A binder for this site had to cover a mostly nonpolar surface with polar edges. Aromatic and aliphatic side chains lay exposed across the strands and loops, charged residues sat beside them, and a glycine-rich tail offered little to hold except backbone. The target was the molybdopterin synthase sulfur carrier subunit from Chloroflexota, and the binder was a helical miniprotein of 79 residues. All structures and binding effects described here came from computation, and none from experiment.

Target sequence: MKQVTILFFATLRDMTGERRIMKMIPDDMLIAGLKDVLIEEFPRLKDIINSVIVSMNHEFAFNDAPIPSDAEIALFPPVSGG

Starting binder sequence: SREEYRALQKKFLKEFIKLFEQDKQSEVEEAIDKMYKVFKKEGYPDDLVEKNYKSQMTLYKQFKKDKDLYLEYLKYMAR

Folding the sequences together gives this model.
Amino acid sequence: MKQVTILFFATLRDMTGERRIMKMIPDDMLIAGLKDVLIEEFPRLKDIINSVIVSMNHEFAFNDAPIPSDAEIALFPPVSGG
Amino acid sequence: SREEYRALQKKFLKEFIKLFEQDKQSEVEEAIDKMYKVFKKEGYPDDLVEKNYKSQMTLYKQFKKDKDLYLEYLKYMAR
């Protein structure tokens, strides 16, 4: 298990009711897996989570990126459909 | 080093911020191309440079429709 910090920006703050949360995640989790965890906690994200822009430690993160310990993960809403 | 890469990355992110604040958003694509060339010239690993370029261009194309959101993103990333 490793600890990560998750930041929600713009409309994601309204959808989750959170600006910042801390999560314990499995050691082998990828960003894609974290998205599944977030849907479970925040069901309103379900329809847009696959379009969310993900930053990890101030760099763009793809779904297949491994998550290091103490990662800071920032989520930004998609701009447009499509 | 990784610290040097990050500092150079921050320099370009701040340039992108200035272009958007001046309503010169059409110039950001050229600035991303310039960033790519500088990182290649500095000799950073190809996979790092290509990944950075791809991500910045993708984000620019997605975010150019929402200037305020892109500025919020850039300001966060440049911290």
């Amino acid at each position: 298990m490793k600890q990560v910090t998750i930041l929600f920006f713009a409309t994601l703050r309204d959808m989750t009711g959170e600006r910042r949360i801390m999560k314990m995640i499995p050691d082998d989790m990828l960003i894609a897996g974290l998205k599944d965890v977030l849907i479970e906690e925040f069901p309103r994200l379900k329809d847009i989570i696959n379009s969310v822009i993900v930053s990890m430690n101030h760099e763009f993160a793809f779904n297949d990126a491994p998550i290091p310990s103490d990662a800071e993960i920032a989520l930004f809403p998609p701009v447009s459909g499509g | 080093s990784r610290e040097e890469y990050r500092a150079l990355q921050k320099k370009f992110l701040k340039e992108f911020i200035k272009l958007f604040e001046q309503d010169k958003q059409s110039e950001v694509e050229e600035a991303i191309d310039k960033m790519y060339k500088v990182f290649k010239k500095e000799g950073y690993p190809d996979d790092l440079v290509e990944k950075n370029y791809k991500s910045q261009m993708t984000l620019y194309k997605q975010f150019k429709k929402d200037k305020d959101l892109y500025l919020e993103y850039l300001k966060y990333m440049a911290r």

At the start, the binder's third helix lay over target Ile53, Phe60 and Phe62, and the loop after it reached target Val79. The fourth helix placed Tyr76 against target Leu7, Phe9, His58, Ala74 and Phe76, while the first helix met target His58 and Glu59. Each variant was compared with the template, meaning the best design up to that point, and all mutations were in the binder.

Q56E/Y73F left predicted binding about the same. Gln56, in the third helix, had no steady contact, whereas Glu56 lay against target Phe60. In the fourth helix, the ring at 73 lost its hydroxyl and shifted from target Ile53 to Phe60, keeping target Phe76. Contacts with target Val79 and Pro77 fell away elsewhere, so gains and losses may have cancelled. The starting design remained the template.

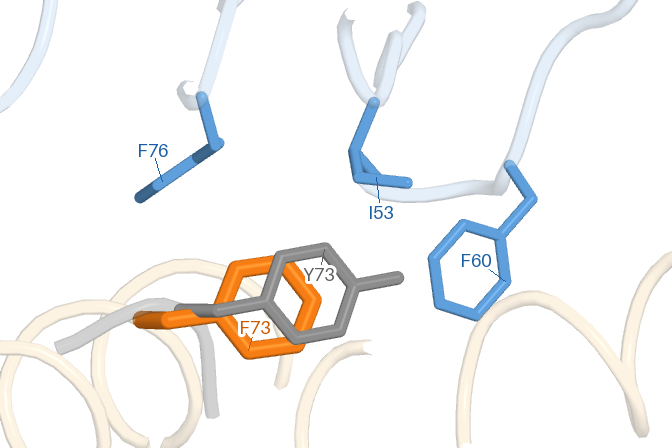
Y73F beside target Ile53, Phe60 and Phe76, with the old side chain gray, the new one orange and target residues blue. Each close-up shows one of several predicted models, with close polar atoms joined by dashes; a bond that most other predictions lack is treated as absent in the text.

K65N made no appreciable difference to the modelled interface and was not kept. The loop lysine had only grazed target Val79, and the shorter asparagine found no steady partner, so there was probably little to lose.

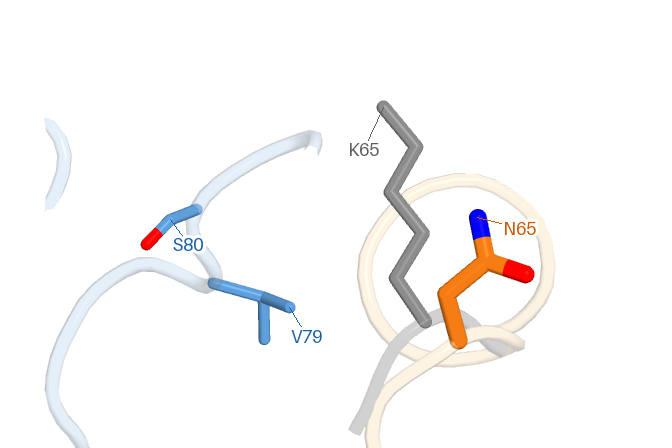
K65N near target Val79 and Ser80.

With L59E/Q62S, in the third helix, predicted binding again held level and the template stood. Binder Leu59 had touched target Ile53 and Phe60, while the glutamate kept only Phe60. Serine at 62, like glutamine, merely brushed target Ile53 and Val79. A charge beside nonpolar residues is often costly, but a new contact between binder Phe63 and target Phe76 may have compensated.

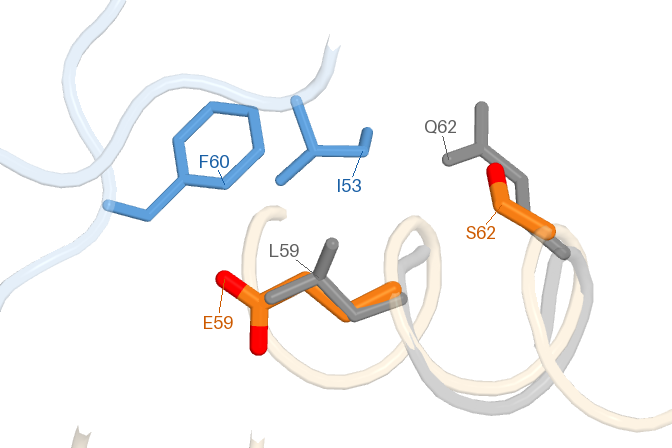
L59E/Q62S with target Ile53 and Phe60.

The modelled interface improved with L59I/D66Y, which became the template. Ile59 retained the leucine's contacts with target Ile53 and Phe60. In the loop, Tyr66 touched target Val79 as aspartate had, and added a hydrogen bond to the backbone of target Ser80. Binder Gln62 also bonded to the Val79 backbone, and binder Leu69 reached that valine's side. A firmer hold on the tail was a plausible cause, although neither mutation was tested alone.

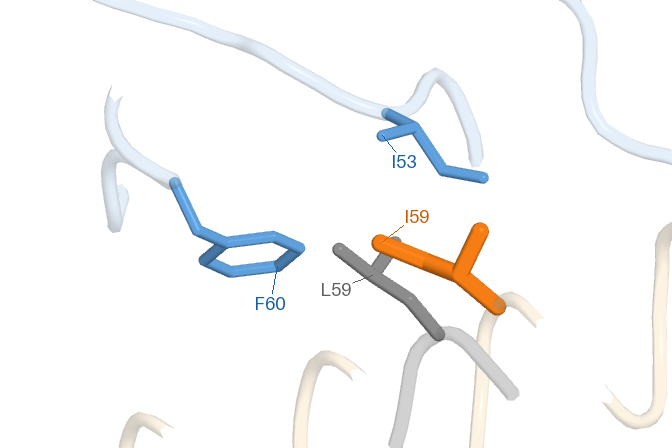
L59I against target Ile53 and Phe60.

S55V/M77Y was expected to hurt badly and was discarded. Binder Ser55 had rested on target Phe60, and Met77, in the fourth helix, on target Ser55, His58 and Glu59. The variant could not be placed on the target with confidence, leaving no new contacts to interpret. A branched valine or a rigid tyrosine may have crowded space that suited a small or flexible side chain.

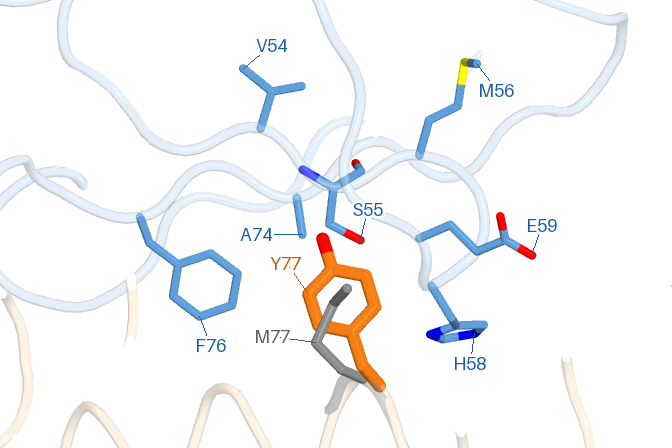
M77Y laid onto the earlier design's pose, among target residues including Ser55, His58, Glu59 and Phe76.

Predicted binding was far weaker for Q62M/E72Y, which also lacked a reliable pose and was dropped. Binder Gln62 had hydrogen-bonded to the target's tail at Val79 and Gly81. Binder Glu72, in the fourth helix, had lain on target Phe9 and formed a salt bridge with target Arg13. Methionine cannot reproduce an amide's hydrogen bonding, and tyrosine lacks the charge for a salt bridge, so either change could have contributed.

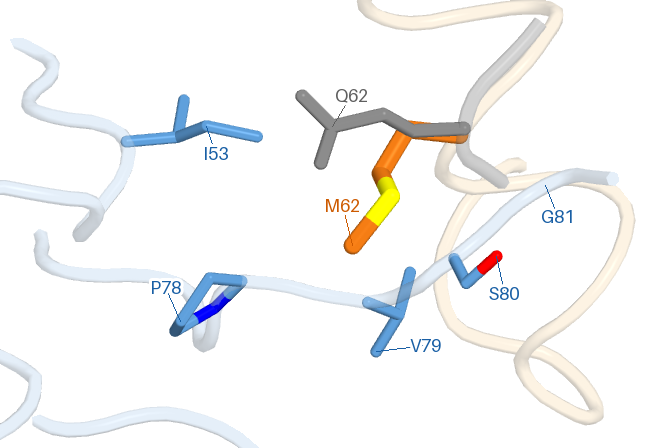
Q62M laid onto the earlier design's pose, near target Ile53 and the stretch from Pro78 to Gly81.

R79Q was expected to be a stronger binder and was carried forward. Arginine and glutamine at the binder's C-terminus both touched target His58, and binder Tyr76 lost its packing against target Glu72. These contacts did not explain the gain, though a neutral amide might sit more comfortably than a positive charge beside histidine.

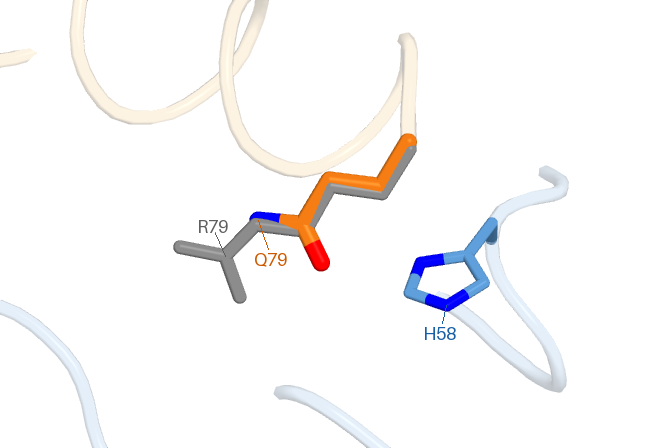
R79Q next to target His58.

S26E/Y73F strengthened predicted binding and gave the next template. Position 26, in the second helix, made no steady target contact before or after. Tyr73 had touched target Phe76 in this background, and Phe73 spanned both target Phe60 and Phe76. Binder Gln56 and Met77 also settled on Phe60, and binder Lys65 reached target Gly81, although the bonds from binder Gln62 and Tyr66 to the tail lapsed. Better aromatic packing was an attractive explanation, but Y73F had given no net gain alongside Q56E, and an indirect effect of Glu26 remained possible.

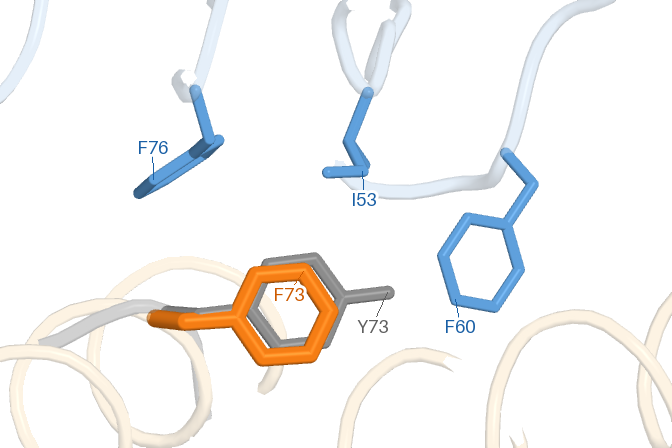
Y73F among target Ile53, Phe60 and Phe76.

The modelled interface deteriorated sharply with F73R, so phenylalanine stayed. The arginine still touched target Phe76 but no longer Phe60. Binder Gln56 left Phe60 too, binder Lys65 left target Gly81, and binder Arg6 lost its hydrogen bond to the backbone of target His58. This single mutation suggested that the space between the target's rings was poorly suited to a positive charge.

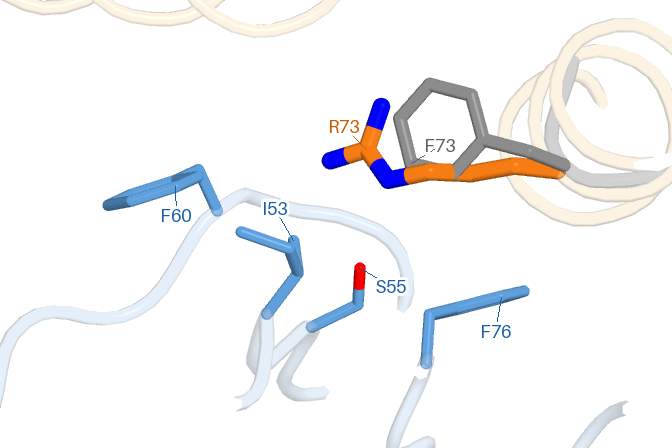
F73R with target Ile53, Ser55, Phe60 and Phe76.

K51F/Y66M was expected to be a much weaker binder and was rejected. In the third helix, Phe51 touched target Phe60 as well as Phe62, the lysine's partner, and Met66 kept the tyrosine's contact with target Val79. However, binder Arg6 lost its bond to target His58, and binder Lys65 again left target Gly81. Extra nonpolar contact did not ensure a better prediction, and the blame could not be divided between the mutations.

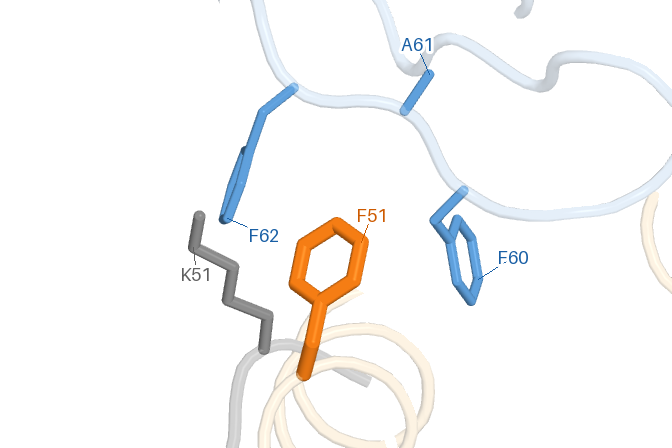
K51F beside target Phe60, Ala61 and Phe62.

Y5R was expected neither to help nor to hurt and was not adopted. Tyr5, in the first helix, had scarcely reached target Glu59. Arg5 formed a salt bridge with it, but binder Arg2 gave up its own, so one arginine apparently just replaced another.

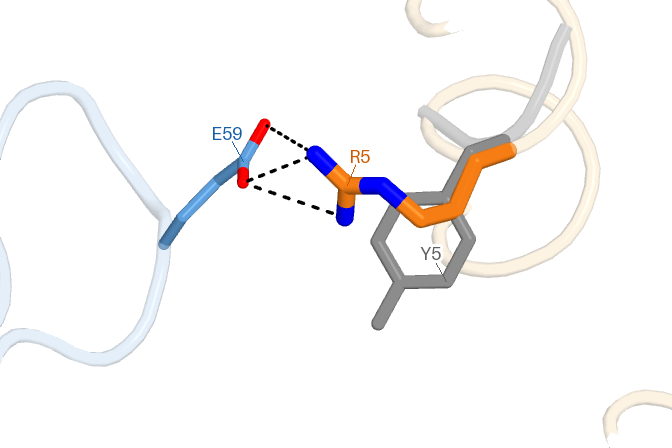
Y5R facing target Glu59.

Predicted binding weakened with F73M/Y76N, and the template was retained. Met73 still touched target Phe60 and Phe76 and added Ile53. Asn76 hydrogen-bonded to target Ser55 and His58 and kept contact with target Phe76, but gave up the tyrosine's packing on target Leu7, Phe9 and Ala74 and its hydrogen bond to target Glu72. Uncovering that patch seemed the likelier cost, though the methionine could have shared in it.

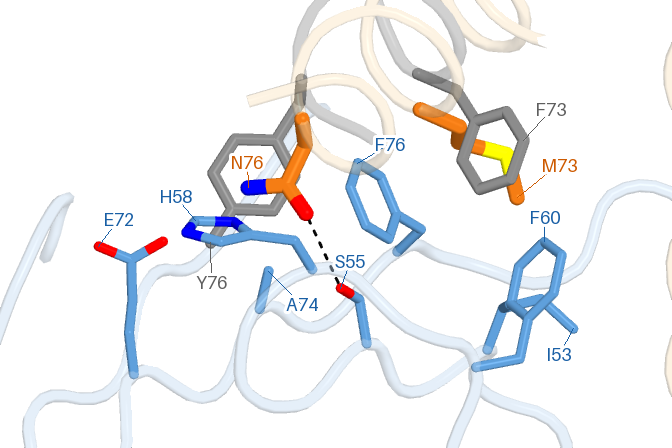
F73M/Y76N with target Ile53, Ser55, His58, Phe60, Glu72, Ala74 and Phe76.

Q56K caused a large drop in predicted binding and was set aside. Gln56 had lain on target Phe60, whereas lysine made no steady contact. Binder Phe73 and Met77 lost Phe60 as well, and binder Lys65 lost target Gly81. The lysine therefore appeared to disturb packing well beyond its own position.

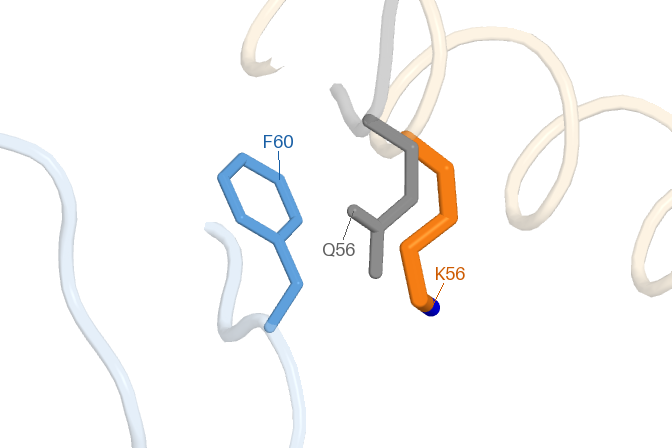
Q56K near target Phe60.

After K65R, the modelled interface was about as good as before, and lysine stayed. Arginine replaced simple contact with target Gly81 by a hydrogen bond to its backbone. An exposed bond to a flexible tail competes with water, which may be why it added so little.

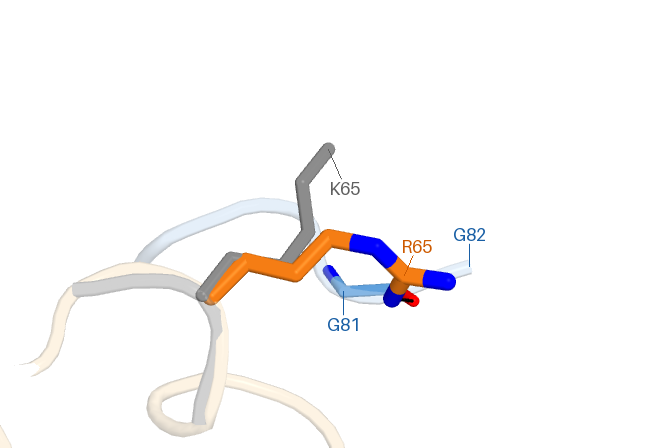
K65R beside target Gly81 and Gly82.

F63A made predicted binding far weaker and was not retained. From the third helix, Phe63 had bridged target Ile53, Phe76 and Val79, while alanine only skimmed Val79. Binder Lys65 also lost target Gly81. Removing the ring probably left a cavity where the target's strands met its tail.

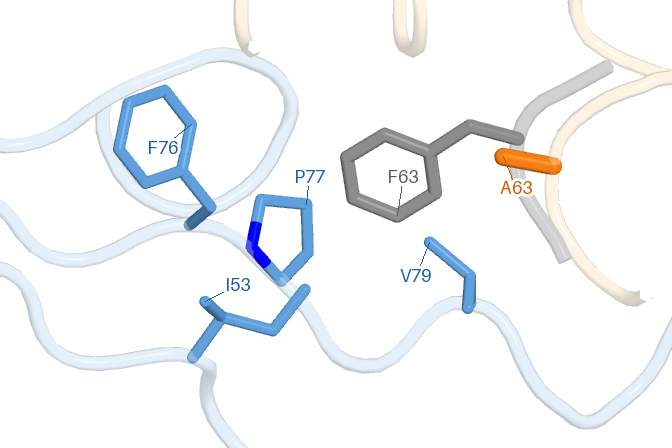
F63A with target Ile53, Phe76, Pro77 and Val79.

R6Y/Y66E was expected to hurt considerably, leaving the template in place. Arg6, in the first helix, had lain against target His58 and bonded to its backbone; Tyr6 instead touched and hydrogen-bonded to target Glu59. Glu66 lost the tyrosine's contact with target Val79 and found no substitute. Both edges of the interface changed, so neither mutation could be singled out.

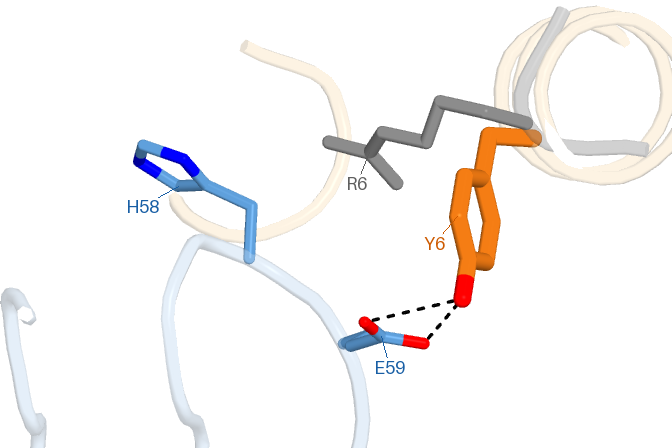
R6Y near target His58 and Glu59.

R2N/K65N had little effect on predicted binding and was not taken forward. Asn2 lost the arginine's salt bridge with target Glu59, and Asn65 touched target Gly82 instead of Gly81. Binder Gln62 and Tyr66 regained their bonds to the tail backbone. Either these offset the salt bridge or it had been worth little.

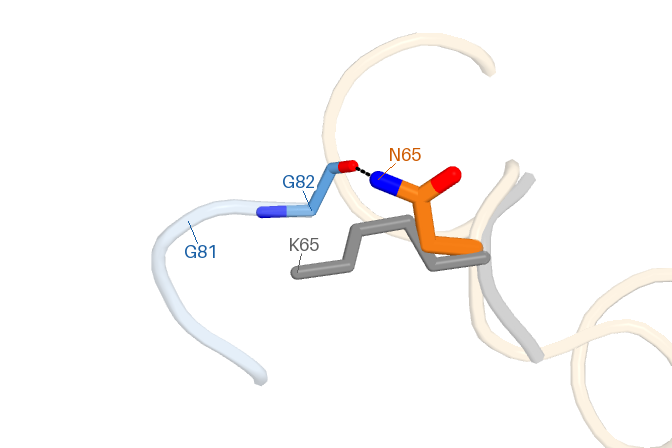
K65N beside target Gly81 and Gly82.

Q56E, now tested alone, improved the modelled interface and entered the template. Glutamate lay on target Phe60 as glutamine had. Binder Asn52 gained Phe60, binder Tyr5 reached target Glu59, and binder Gln62 bonded to the backbone of target Val79. Meanwhile, binder Ile59 and Met77 left Phe60, and binder Phe63 left target Ile53. This reshuffling gave no clear cause. Together with Q56K it suggested a preference for negative over positive charge here, though a context-dependent one, since Q56E/Y73F had been neutral in the starting design.

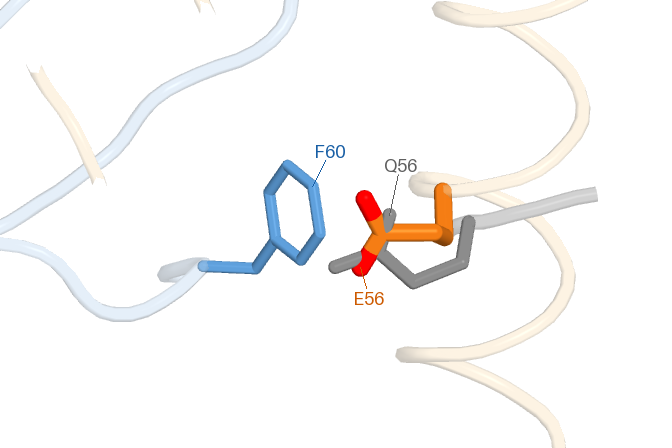
Q56E against target Phe60.

Predicted binding was essentially unchanged by S55N/Q62S, which was not kept. Binder Asn55 extended the serine's contact with target Phe60 to target Ile53 and Phe62. Ser62 bonded to the backbone of target Ser80 rather than Val79. Binder Phe63 moved toward target Pro77 and Ser80, and both it and binder Tyr66 left Val79, suggesting an alternative arrangement of similar worth.

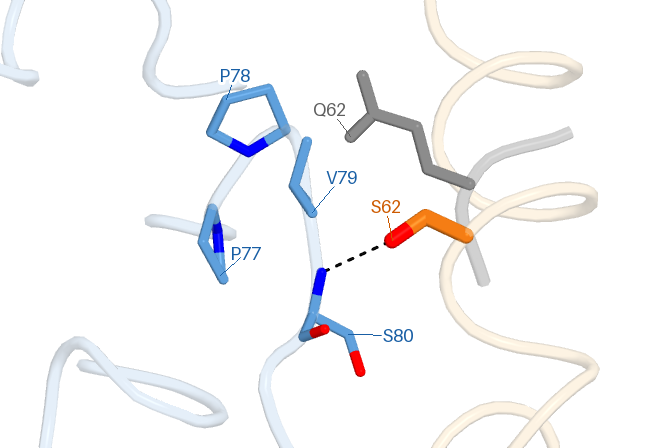
Q62S near target Pro77, Pro78, Val79 and Ser80.

The best design overall carried S26E/Q56E/L59I/D66Y/Y73F/R79Q. It had a confidently modelled interface and was expected to be a far stronger binder than the starting design.

Final binder sequence: SREEYRALQKKFLKEFIKLFEQDKQEEVEEAIDKMYKVFKKEGYPDDLVEKNYKSEMTIYKQFKKYKDLYLEFLKYMAQ

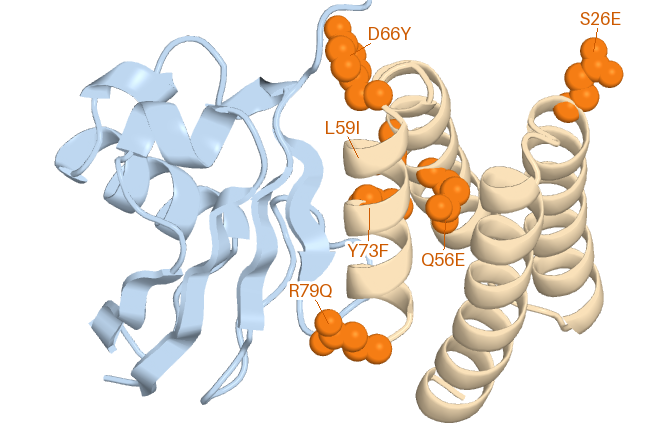
The final complex, with the target pale blue, the binder pale orange and side chains that differ from the start as orange spheres.

Taken together, the predictions favored an aromatic core: binder Phe63 against target Phe76 and Val79, and binder Phe73 between target Phe60 and Phe76. With less direct evidence, they also favored binder Tyr76 across target Leu7, Phe9 and Ala74. Around this core they favored glutamate at binder position 56, a neutral amide at 79, and the pairing of Ile59 on target Ile53 with Tyr66 on the tail. Binder Arg6, Met77 and Glu72 were prudent to keep, as was a hydrogen-bonding side chain at 62, although their unfavorable replacements all came in double mutants. Binder positions 2, 5 and 65 tolerated the changes tried. The clearest things to avoid were a positive charge at binder position 56 or 73 and a small side chain at 63, and an added hydrogen bond or salt bridge at the rim was not enough by itself to strengthen predicted binding.